# Antibody replacements at the surface of a YecA family protein

A proline at the start of a short helix, surrounded by antibody aromatic rings, marks this site on a YecA family protein from Roseobacteraceae. All structures and outcomes here are computed rather than measured, so real binding may differ.

Target: MDQSDQELDRLNALLHALPAENMPMALSELDGYIVGVLACPEMIPPSEWLPQVWGETGEAEFPDQQSAEETVGAVMAHYNSVVEAITGSLWVEPIY

Starting antibody Fv: VH: EVQLVESGGGLVQPGGSLRLSCAASGYTFTSPHINWVRQAPGKGLEWVGWINTGSGKPTYAADFKRRFTFSLDTSKSTAYLQMNSLRAEDTAVYYCAKPSHKNDLFYFAFDVWGQGTLVTVSS VL: DIQMTQSPSSLSASVGDRVTITCSASQDVFLFLNWYQQKPGKAPKVLIYFASFLQSGVPSRFSGSGSGTDFTLTISSLQPEDFATYYCQQTYHSPWTFGQGTKVEIK

Modelled complex:
């Protein structure tokens, strides 16, 4: 299993650990959601898109600070991988 | 080398207008966004807004929305900040800045800055 | 707007000292917190992004920690070139807001 598969499995587990009554996103929903955020011609700050990952109300109930860090970190790592997949090396700068 | 170079600063009277330029080089201009940040003499940093260099869509901090306009000339790899109805409190060094895409830095950390251009609004 | 408050506003320390600077957000910014160094007459330079990631080319004596509303920048062994003003910046909620700055002076 390569590193990206391990990261996706971890992200999937972190999403499933969120309170089900809040209806958090599944991994497949998150992918489509991130693509939608990136397609918007206006900049969408994390405060306007990230809370929806946690559920319909946008409220996150993390059991502790470490859980919040792990979940937010994993979502953002995946966000970056989606950016790279859509744009290829769009943000790669020339090496001098 | 990735570079941003501001120009167009100078002395202007209150109520006047000035257009700043941010010339970019060393990367593909259409990403990432160009941010404008200012710093009044002896004061801290203030984000003015940014422009999506791919779409041309601007976002302004609320205090600047009515008087400042961002634009692009993609053929010259240049972003512009048009400032109108200038006030004394707009006196500042104006920077353009951008995040780097290296290391997946879509956290809006500005790792490329120009040297700044001074705008002085004085009667 | 999310208000960022740094402490202290200034400090003096000796070469080799461990220095800590704190940054408090008025609302939860999760991990969306960056640290910049600015020397007189120069543009700011990013040191730390996403609370704790060290920017390429930045010496390892710099580190960042914290999440949520409380963050710390640490310089493990202060060097003469670390004389500067340091700013935190949140990038969770628009507008991107900076702390008021912390000036570090070498004794």
């Amino acid at each position: 299993m390569d590193q990206s598969d391990q990261e996706l499995d971890r992200l999937n587990a972190l999403l499933h650990a969120l309170p089900a009554e809040n209806m958090p996103m599944a991994l497949s929903e998150l992918d489509g959601y991130i693509v939608g955020v990136l397609a918007c011609p206006e900049m969408i700050p994390p405060s306007e898109w990230l809370p929806q990952v946690w559920g319909e109300t946008g409220e996150a109930e993390f059991p502790d600070q470490q859980s919040a860090e792990e979940t937010v970190g994993a979502v953002m790592a995946h966000y970056n991988s989606v950016v790279e997949a859509i744009t290829g090396s769009l943000w790669v700068e020339p090496i001098y | 080398e990735v570079q941003l170079v501001e120009s167009g600063g100078g002395l202007v009277q209150p109520g006047g207008s000035l257009r700043l330029s941010c010339a970019a080089s060393g990367y593909t201009f259409t990403s990432p966004h160009i941010n404008w940040v200012r710093q009044a003499p002896g004061k801290g940093l203030e984000w003015v807004g940014w422009i999506n260099t791919g779409s041309g869509k601007p976002t302004y901090a609320a205090d600047f929305k009515r008087r400042f306009t961002f634009s692009l000339d993609t053929s010259k790899s240049t972003a512009y900040l048009q400032m109108n109805s200038l006030r004394a409190e707009d006196t500042a060094v104006y920077y353009c800045a951008k995040p780097s895409h290296k290391n997946d830095l879509f956290y809006f950390a500005f790792d490329v800055w120009g040297q700044g251009t001074l705008v002085t609004v004085s009667s | 707007d999310i208000q960022m408050t740094q402490s202290p506003s200034s400090l003096s320390a000796s070469v080799g000292d461990r220095v800590t600077i704190t940054c408090s957000a008025s609302q939860d910014v999760f991990l969306f917190l960056n640290w910049y160094q600015q020397k007189p007459g120069k543009a700011p330079k990013v040191l730390i992004y996403f609370a704790s990631f060290l920017q390429s080319g930045v010496p390892s004596r710099f580190s960042g920690s914290g999440s949520g509303t409380d963050f710390t920048l640490t310089i493990s062994s202060l060097q003469p070139e670390d004389f500067a003003t340091y700013y935190c910046q949140q990038t969770y909620h628009s507008p991107w807001t900076f702390g008021q700055g912390t000036k570090v002076e070498i004794k």

Numbering is sequential along each chain. The proline, target Pro46, initially lies against heavy-chain Phe108 and light-chain Phe32 and Tyr92. Each mutant is compared with the parent, the best design so far.

## Heavy-chain His101Leu, light-chain Tyr92His

How would binding shift with these replacements?

Result: It would likely weaken greatly, so the parent stays. Heavy-chain His101 originally touches target Trp91 and Val92 and hydrogen-bonds to the Trp91 backbone. Light-chain Tyr92 covers target Pro46 and Ser47, bonding to Ser47 through its backbone. The mutant cannot be placed reliably, leaving the cause unresolved.

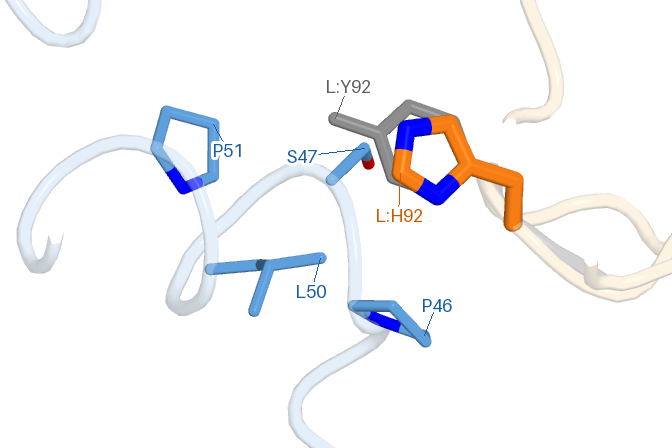
Light-chain Tyr92His is overlaid on the parent's pose, with the old side chain gray, the new orange, and target Pro46 and Ser47 blue. Only one of the repeated predictions is pictured each time, with dashes for its possible hydrogen bonds; only those that persist from model to model count as bonds in the text.

## Heavy-chain Phe108Tyr, light-chain Thr91Val

Does this mutant lose affinity?

Result: No, it gains predicted affinity and becomes the parent. Heavy-chain Tyr108 keeps target Pro46 and also reaches Met43, perhaps because the hydroxyl lengthens the side chain. Light-chain residue 91 only grazes target Pro46 either way. The antibody also shifts, bringing heavy-chain Tyr27 and Ser77 against target Ile95, so the gain may have several sources.

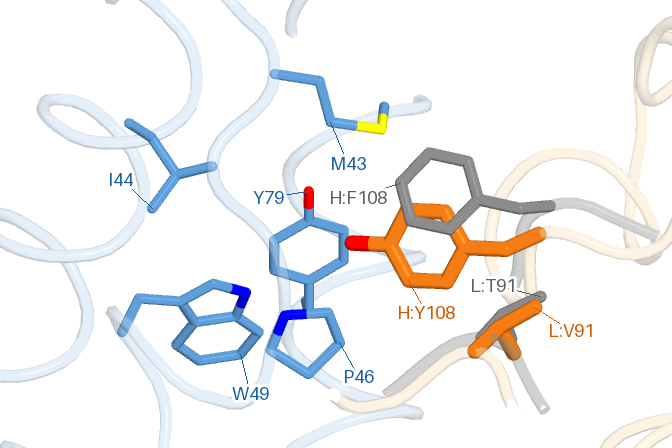
Heavy-chain Phe108Tyr and light-chain Thr91Val appear with target Met43 and Pro46.

## Heavy-chain Tyr108Asp, light-chain Phe32Trp

What is the expected effect on binding?

Result: Binding is expected to diminish sharply, and the parent stays. No dependable pose emerges. Aspartate would put a charge where heavy-chain Tyr108 meets nonpolar target Met43 and Pro46. Tryptophan may crowd the space light-chain Phe32 fills among target Pro46, Leu50, Val72 and Met76.

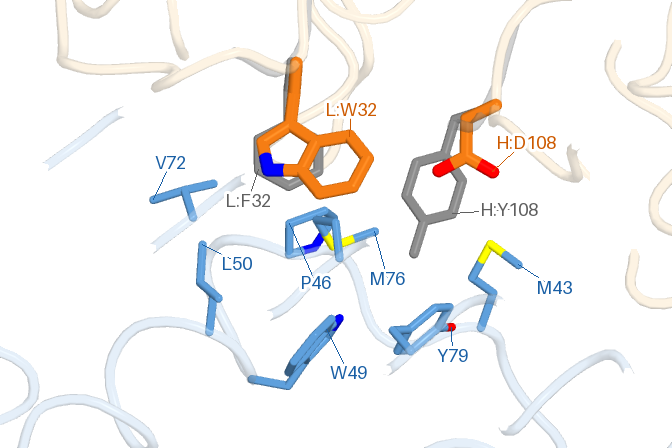
Light-chain Phe32Trp and heavy-chain Tyr108Asp are overlaid on the parent's pose beside target Met43, Pro46, Leu50 and Met76.

## Light-chain Val91Met and Tyr92Ser

How would binding respond to these neighbouring replacements?

Result: It would probably weaken greatly, and both are dropped. Serine lacks the ring that light-chain Tyr92 lays over target Pro46 and Ser47, while methionine may be too long where valine just brushes Pro46. Without a trustworthy pose, both explanations are tentative.

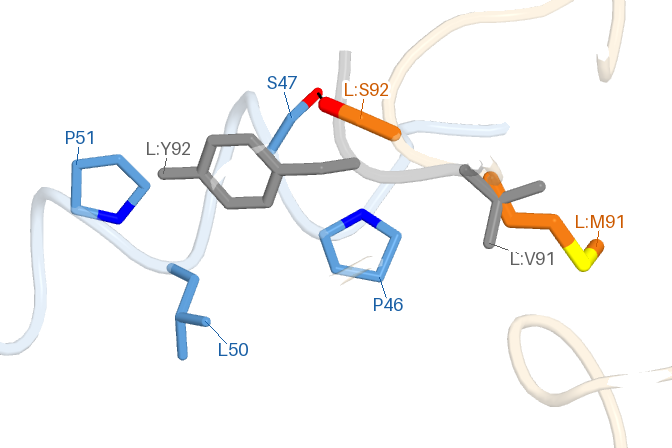
Light-chain Tyr92Ser and Val91Met appear with target Pro46 and Ser47.

## Heavy-chain Ser55Ile and Tyr108Arg

Does this pair cost affinity?

Result: Yes, a large loss is predicted, so the parent remains. Heavy-chain Ser55 hydrogen-bonds to the backbone of target Pro41, which an isoleucine side chain cannot do. Arginine, like aspartate, would bring charge to target Met43 and Pro46. Either could matter, as the mutant's placement is uncertain.

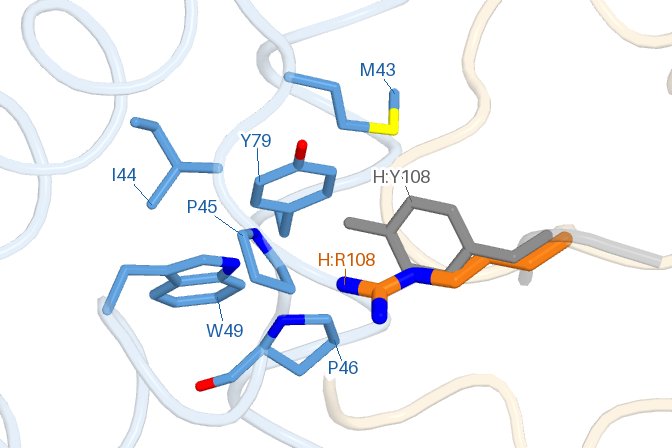
Heavy-chain Tyr108Arg is overlaid on the parent's pose near target Met43 and Pro46.

## Heavy-chain Lys57Tyr and His101Leu

In short, what should these replacements do?

Result: They are expected to enhance binding, and both carry forward. Heavy-chain Lys57 touches only target Glu42, whereas tyrosine also rests on Pro41, a natural partner for an aromatic ring. Heavy-chain His101 has no stable partner in this parent, but leucine meets target Thr87. These gains apparently outweigh the lost contacts with target Ile95. Leucine's acceptance here also casts suspicion on light-chain Tyr92His in the first mutant, although the parents differ.

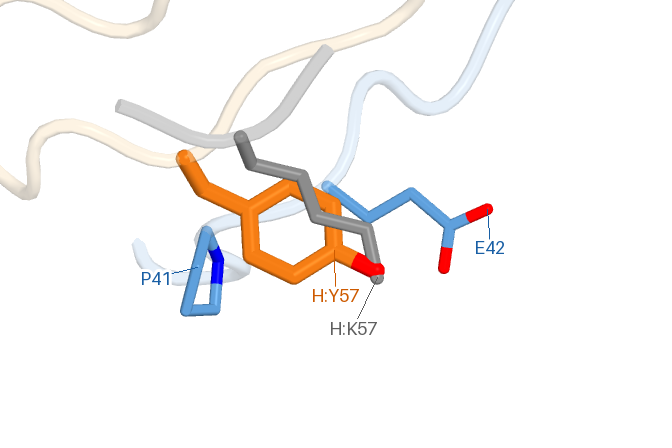
Heavy-chain Lys57Tyr appears with target Pro41 and Glu42.

## Light-chain Tyr92Phe and His93Asp

How would binding shift with this pair?

Result: It would probably stay about the same, and the parent is kept. Light-chain Phe92 preserves the packing against target Pro46 and Ser47 and the backbone hydrogen bonding, suggesting the tyrosine hydroxyl is dispensable here. Light-chain Asp93 bonds to target Ser47 as histidine does. Heavy-chain Asn103 newly touches target Glu84, without evident benefit.

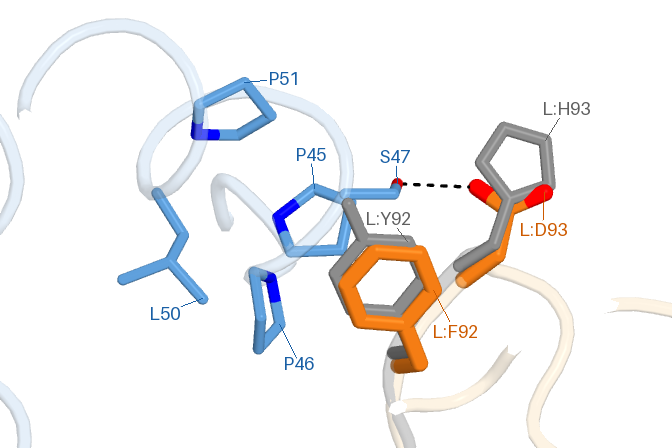
Light-chain Tyr92Phe and His93Asp appear with target Pro46 and Ser47.

## Heavy-chain Tyr107Gln, light-chain Leu31Gln

Does the mutant with these glutamines lose affinity?

Result: No, predicted affinity rises, making it the parent. Heavy-chain residue 107 trades packing against target Met76 for a hydrogen bond to Tyr79. Light-chain Gln31 retains leucine's contact with target Glu69, bonds to its backbone and reaches Val72. Light-chain Ser67 regains a backbone bond to target Gln65. Glutamine may suit this helix because it can both pack and hydrogen-bond, though neither replacement is tested alone.

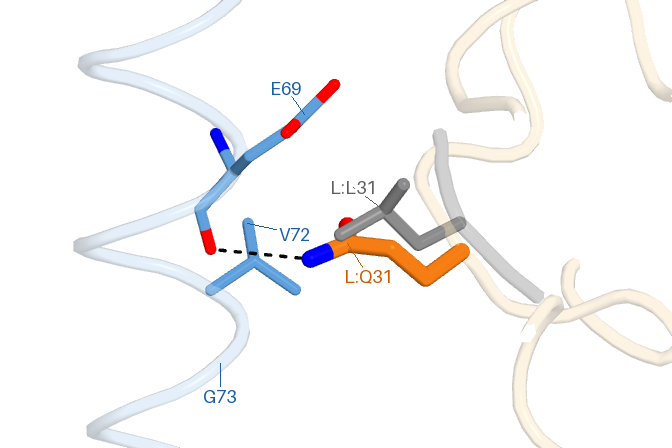
Light-chain Leu31Gln appears with target Glu69, Val72 and Gly73.

## Heavy-chain Ser55Tyr, light-chain Phe32Thr

What effect is expected from these replacements?

Result: Binding is expected to diminish, so neither is kept. Light-chain Thr32 loses phenylalanine's hold on target Pro46, Leu50, Val72 and Met76, probably because it is too short. Heavy-chain Tyr55 still touches target Pro41, but its hydrogen bond moves to the Ala39 backbone. Light-chain Ser67 also loses its backbone bond to target Gln65.

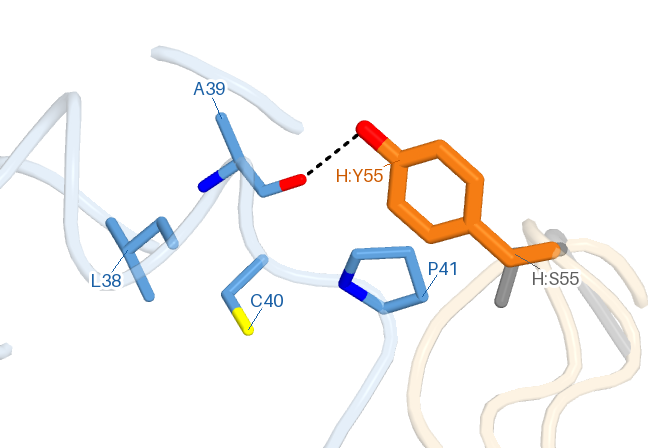
Heavy-chain Ser55Tyr appears near target Ala39 and Pro41, with the parent overlaid on the new pose.

## Light-chain Phe30Trp and Tyr92Ser

How would binding change in this mutant?

Result: It would likely weaken greatly, leaving the parent in place. No reliable bound arrangement is found. Serine again removes the ring over target Pro46 and Ser47, and tryptophan may fit poorly where light-chain Phe30 meets target Val72.

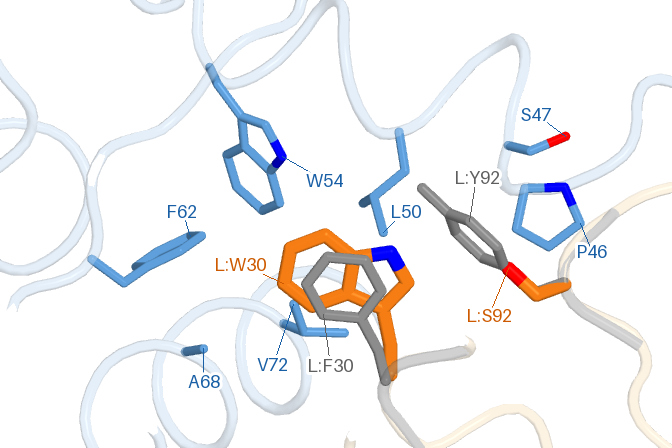
Light-chain Tyr92Ser and Phe30Trp are overlaid on the parent's pose beside target Pro46, Ser47 and Val72.

## Heavy-chain His33Tyr and Gln107Arg

Is affinity lost with this pair?

Result: No, predicted affinity is roughly preserved, and the parent stays. Heavy-chain residue 33 leaves target Met43 and only skims Cys40, while heavy-chain Ser55 loses its bond to target Pro41. Heavy-chain Arg107 exchanges the hydrogen bond to target Tyr79 for packing along Tyr79 and Val83, so its long side chain may compensate.

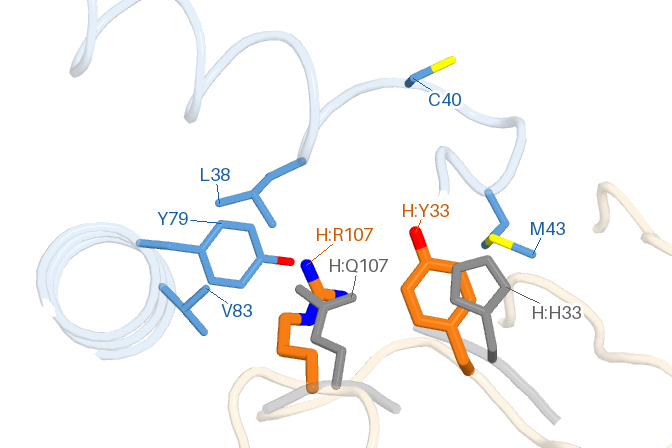
Heavy-chain Gln107Arg and His33Tyr appear with target Cys40, Met43, Tyr79 and Val83.

## Heavy-chain Thr59Ile and Phe106Gln

Briefly, what should happen to binding?

Result: It is expected to diminish, and both replacements are dropped. Heavy-chain Phe106 rests against target Met76, whereas polar glutamine finds no lasting partner, a plausible cause. Heavy-chain residue 59 hardly reaches target Glu42 either way. Heavy-chain Trp50 picks up target Glu42, but light-chain Ser94 and Trp96 lose target Pro45.

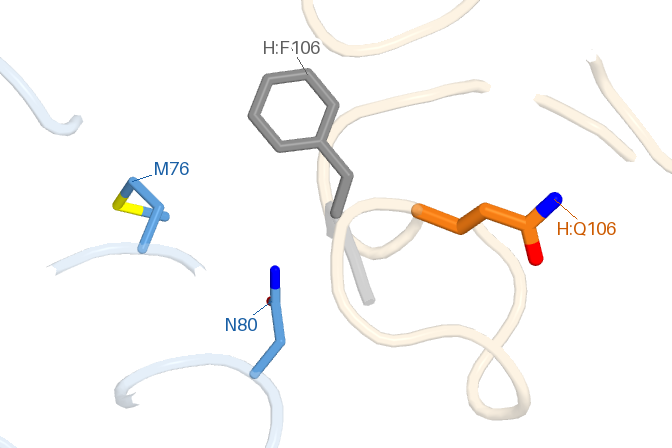
Heavy-chain Phe106Gln appears with target Met76 and Asn80.

## Heavy-chain Tyr57Lys, light-chain Tyr92Phe

How would binding shift with this combination?

Result: It would probably weaken greatly, so the parent remains. The antibody moves, and heavy-chain Lys57 loses tyrosine's contacts with target Pro41 and Glu42. Light-chain Phe92 leaves target Pro46 and Ser47 for Glu69, Val72 and Gly73. Hydrogen bonds from heavy-chain Ser55 and light-chain Gln31 disappear. Both incoming residues are tolerated in earlier designs, and the contacts do not explain why this combination slips.

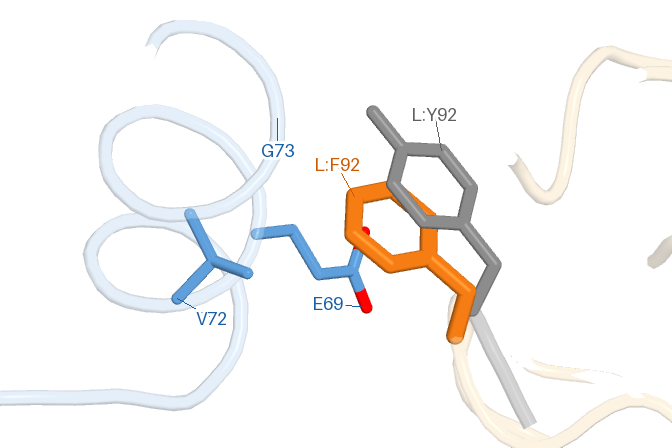
Light-chain Tyr92Phe appears near target Glu69, Val72 and Gly73, with the parent overlaid on the new pose.

## Heavy-chain Ser55Tyr, light-chain Tyr92Asn

Does this mutant lose affinity?

Result: Yes, predicted affinity falls steeply, and the parent stays. In a shifted pose, light-chain Asn92 holds target Ser47 but loses Pro46 and the backbone-to-backbone bond. Heavy-chain residue 55 moves from target Pro41 to Trp91. The missing light-chain ring, the added heavy-chain bulk, or both may unseat the antibody.

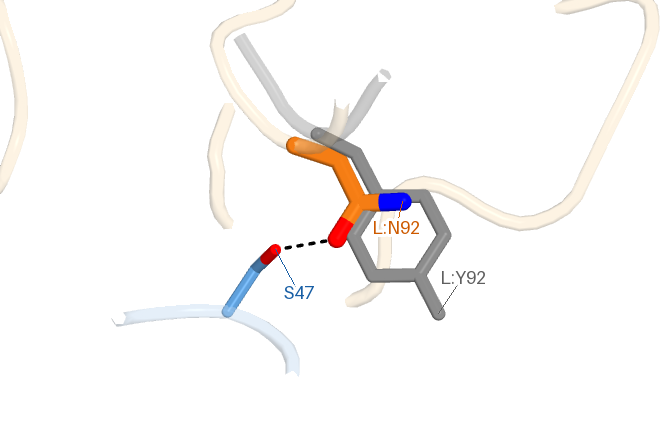
Light-chain Tyr92Asn appears near target Ser47, with the parent overlaid on the new pose.

## Heavy-chain Thr59Val, light-chain Trp96Ser

What is the expected effect of this pair?

Result: Binding is expected to diminish, and neither is kept. Light-chain Trp96 lies against target Pro45, which serine seems too small to reach, and light-chain His93 loses its bond to target Ser47. Heavy-chain residue 59 stays marginal, brushing target Met43 instead of Glu42.

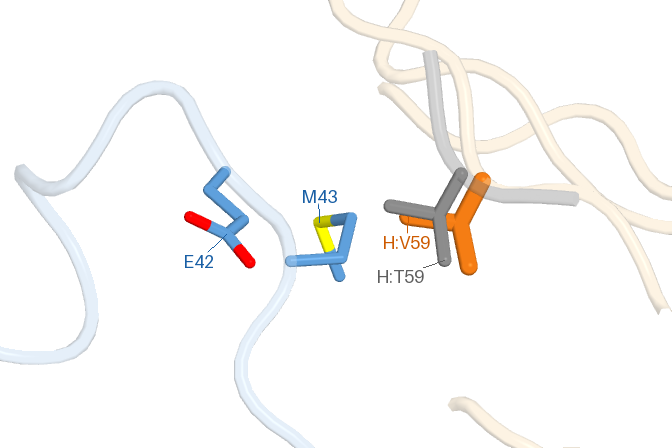
Heavy-chain Thr59Val appears with target Glu42 and Met43.

## Which design comes out best?

The best design carries heavy-chain Lys57Tyr, His101Leu, Tyr107Gln and Phe108Tyr with light-chain Leu31Gln and Thr91Val. It is predicted to bind far better than the starting antibody, through a confidently modelled interface.

Final sequence: VH: EVQLVESGGGLVQPGGSLRLSCAASGYTFTSPHINWVRQAPGKGLEWVGWINTGSGYPTYAADFKRRFTFSLDTSKSTAYLQMNSLRAEDTAVYYCAKPSLKNDLFQYAFDVWGQGTLVTVSS VL: DIQMTQSPSSLSASVGDRVTITCSASQDVFQFLNWYQQKPGKAPKVLIYFASFLQSGVPSRFSGSGSGTDFTLTISSLQPEDFATYYCQQVYHSPWTFGQGTKVEIK

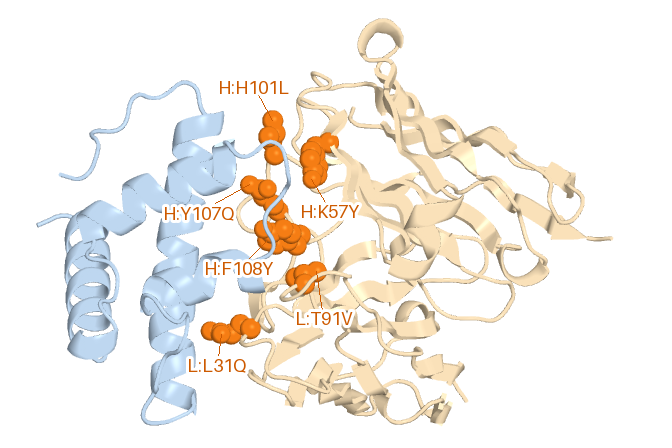
The whole complex shows the target in pale blue and the antibody in pale orange, with replaced side chains as orange spheres.

## What does this target want from a binder?

The predictions favor aromatic rings over the target's prolines and nearby nonpolar surface. Heavy-chain Tyr108 and light-chain Phe32 and Tyr92 surround target Pro46. Light-chain Trp96 covers target Pro45, heavy-chain Tyr57 meets target Pro41, and heavy-chain Phe106 lies on target Met76.

Around this core, they favor hydrogen-bonding side chains: a small heavy-chain Ser55 at the target Pro41 backbone, light-chain Gln31 at the target Glu69 backbone, and histidine or aspartate at light-chain 93 for target Ser47. Heavy-chain 107 accepts glutamine or arginine beside target Tyr79.

They disfavor charge at heavy-chain 108, smaller polar residues at light-chain 32, 92 and 96, glutamine at heavy-chain 106, and possibly extra bulk at heavy-chain 55 or light-chain 30 and 32. Tyrosine looks safest at light-chain 92, since phenylalanine holds its place in only one setting. Every mutant pairs two replacements, so these single-position preferences remain inferences.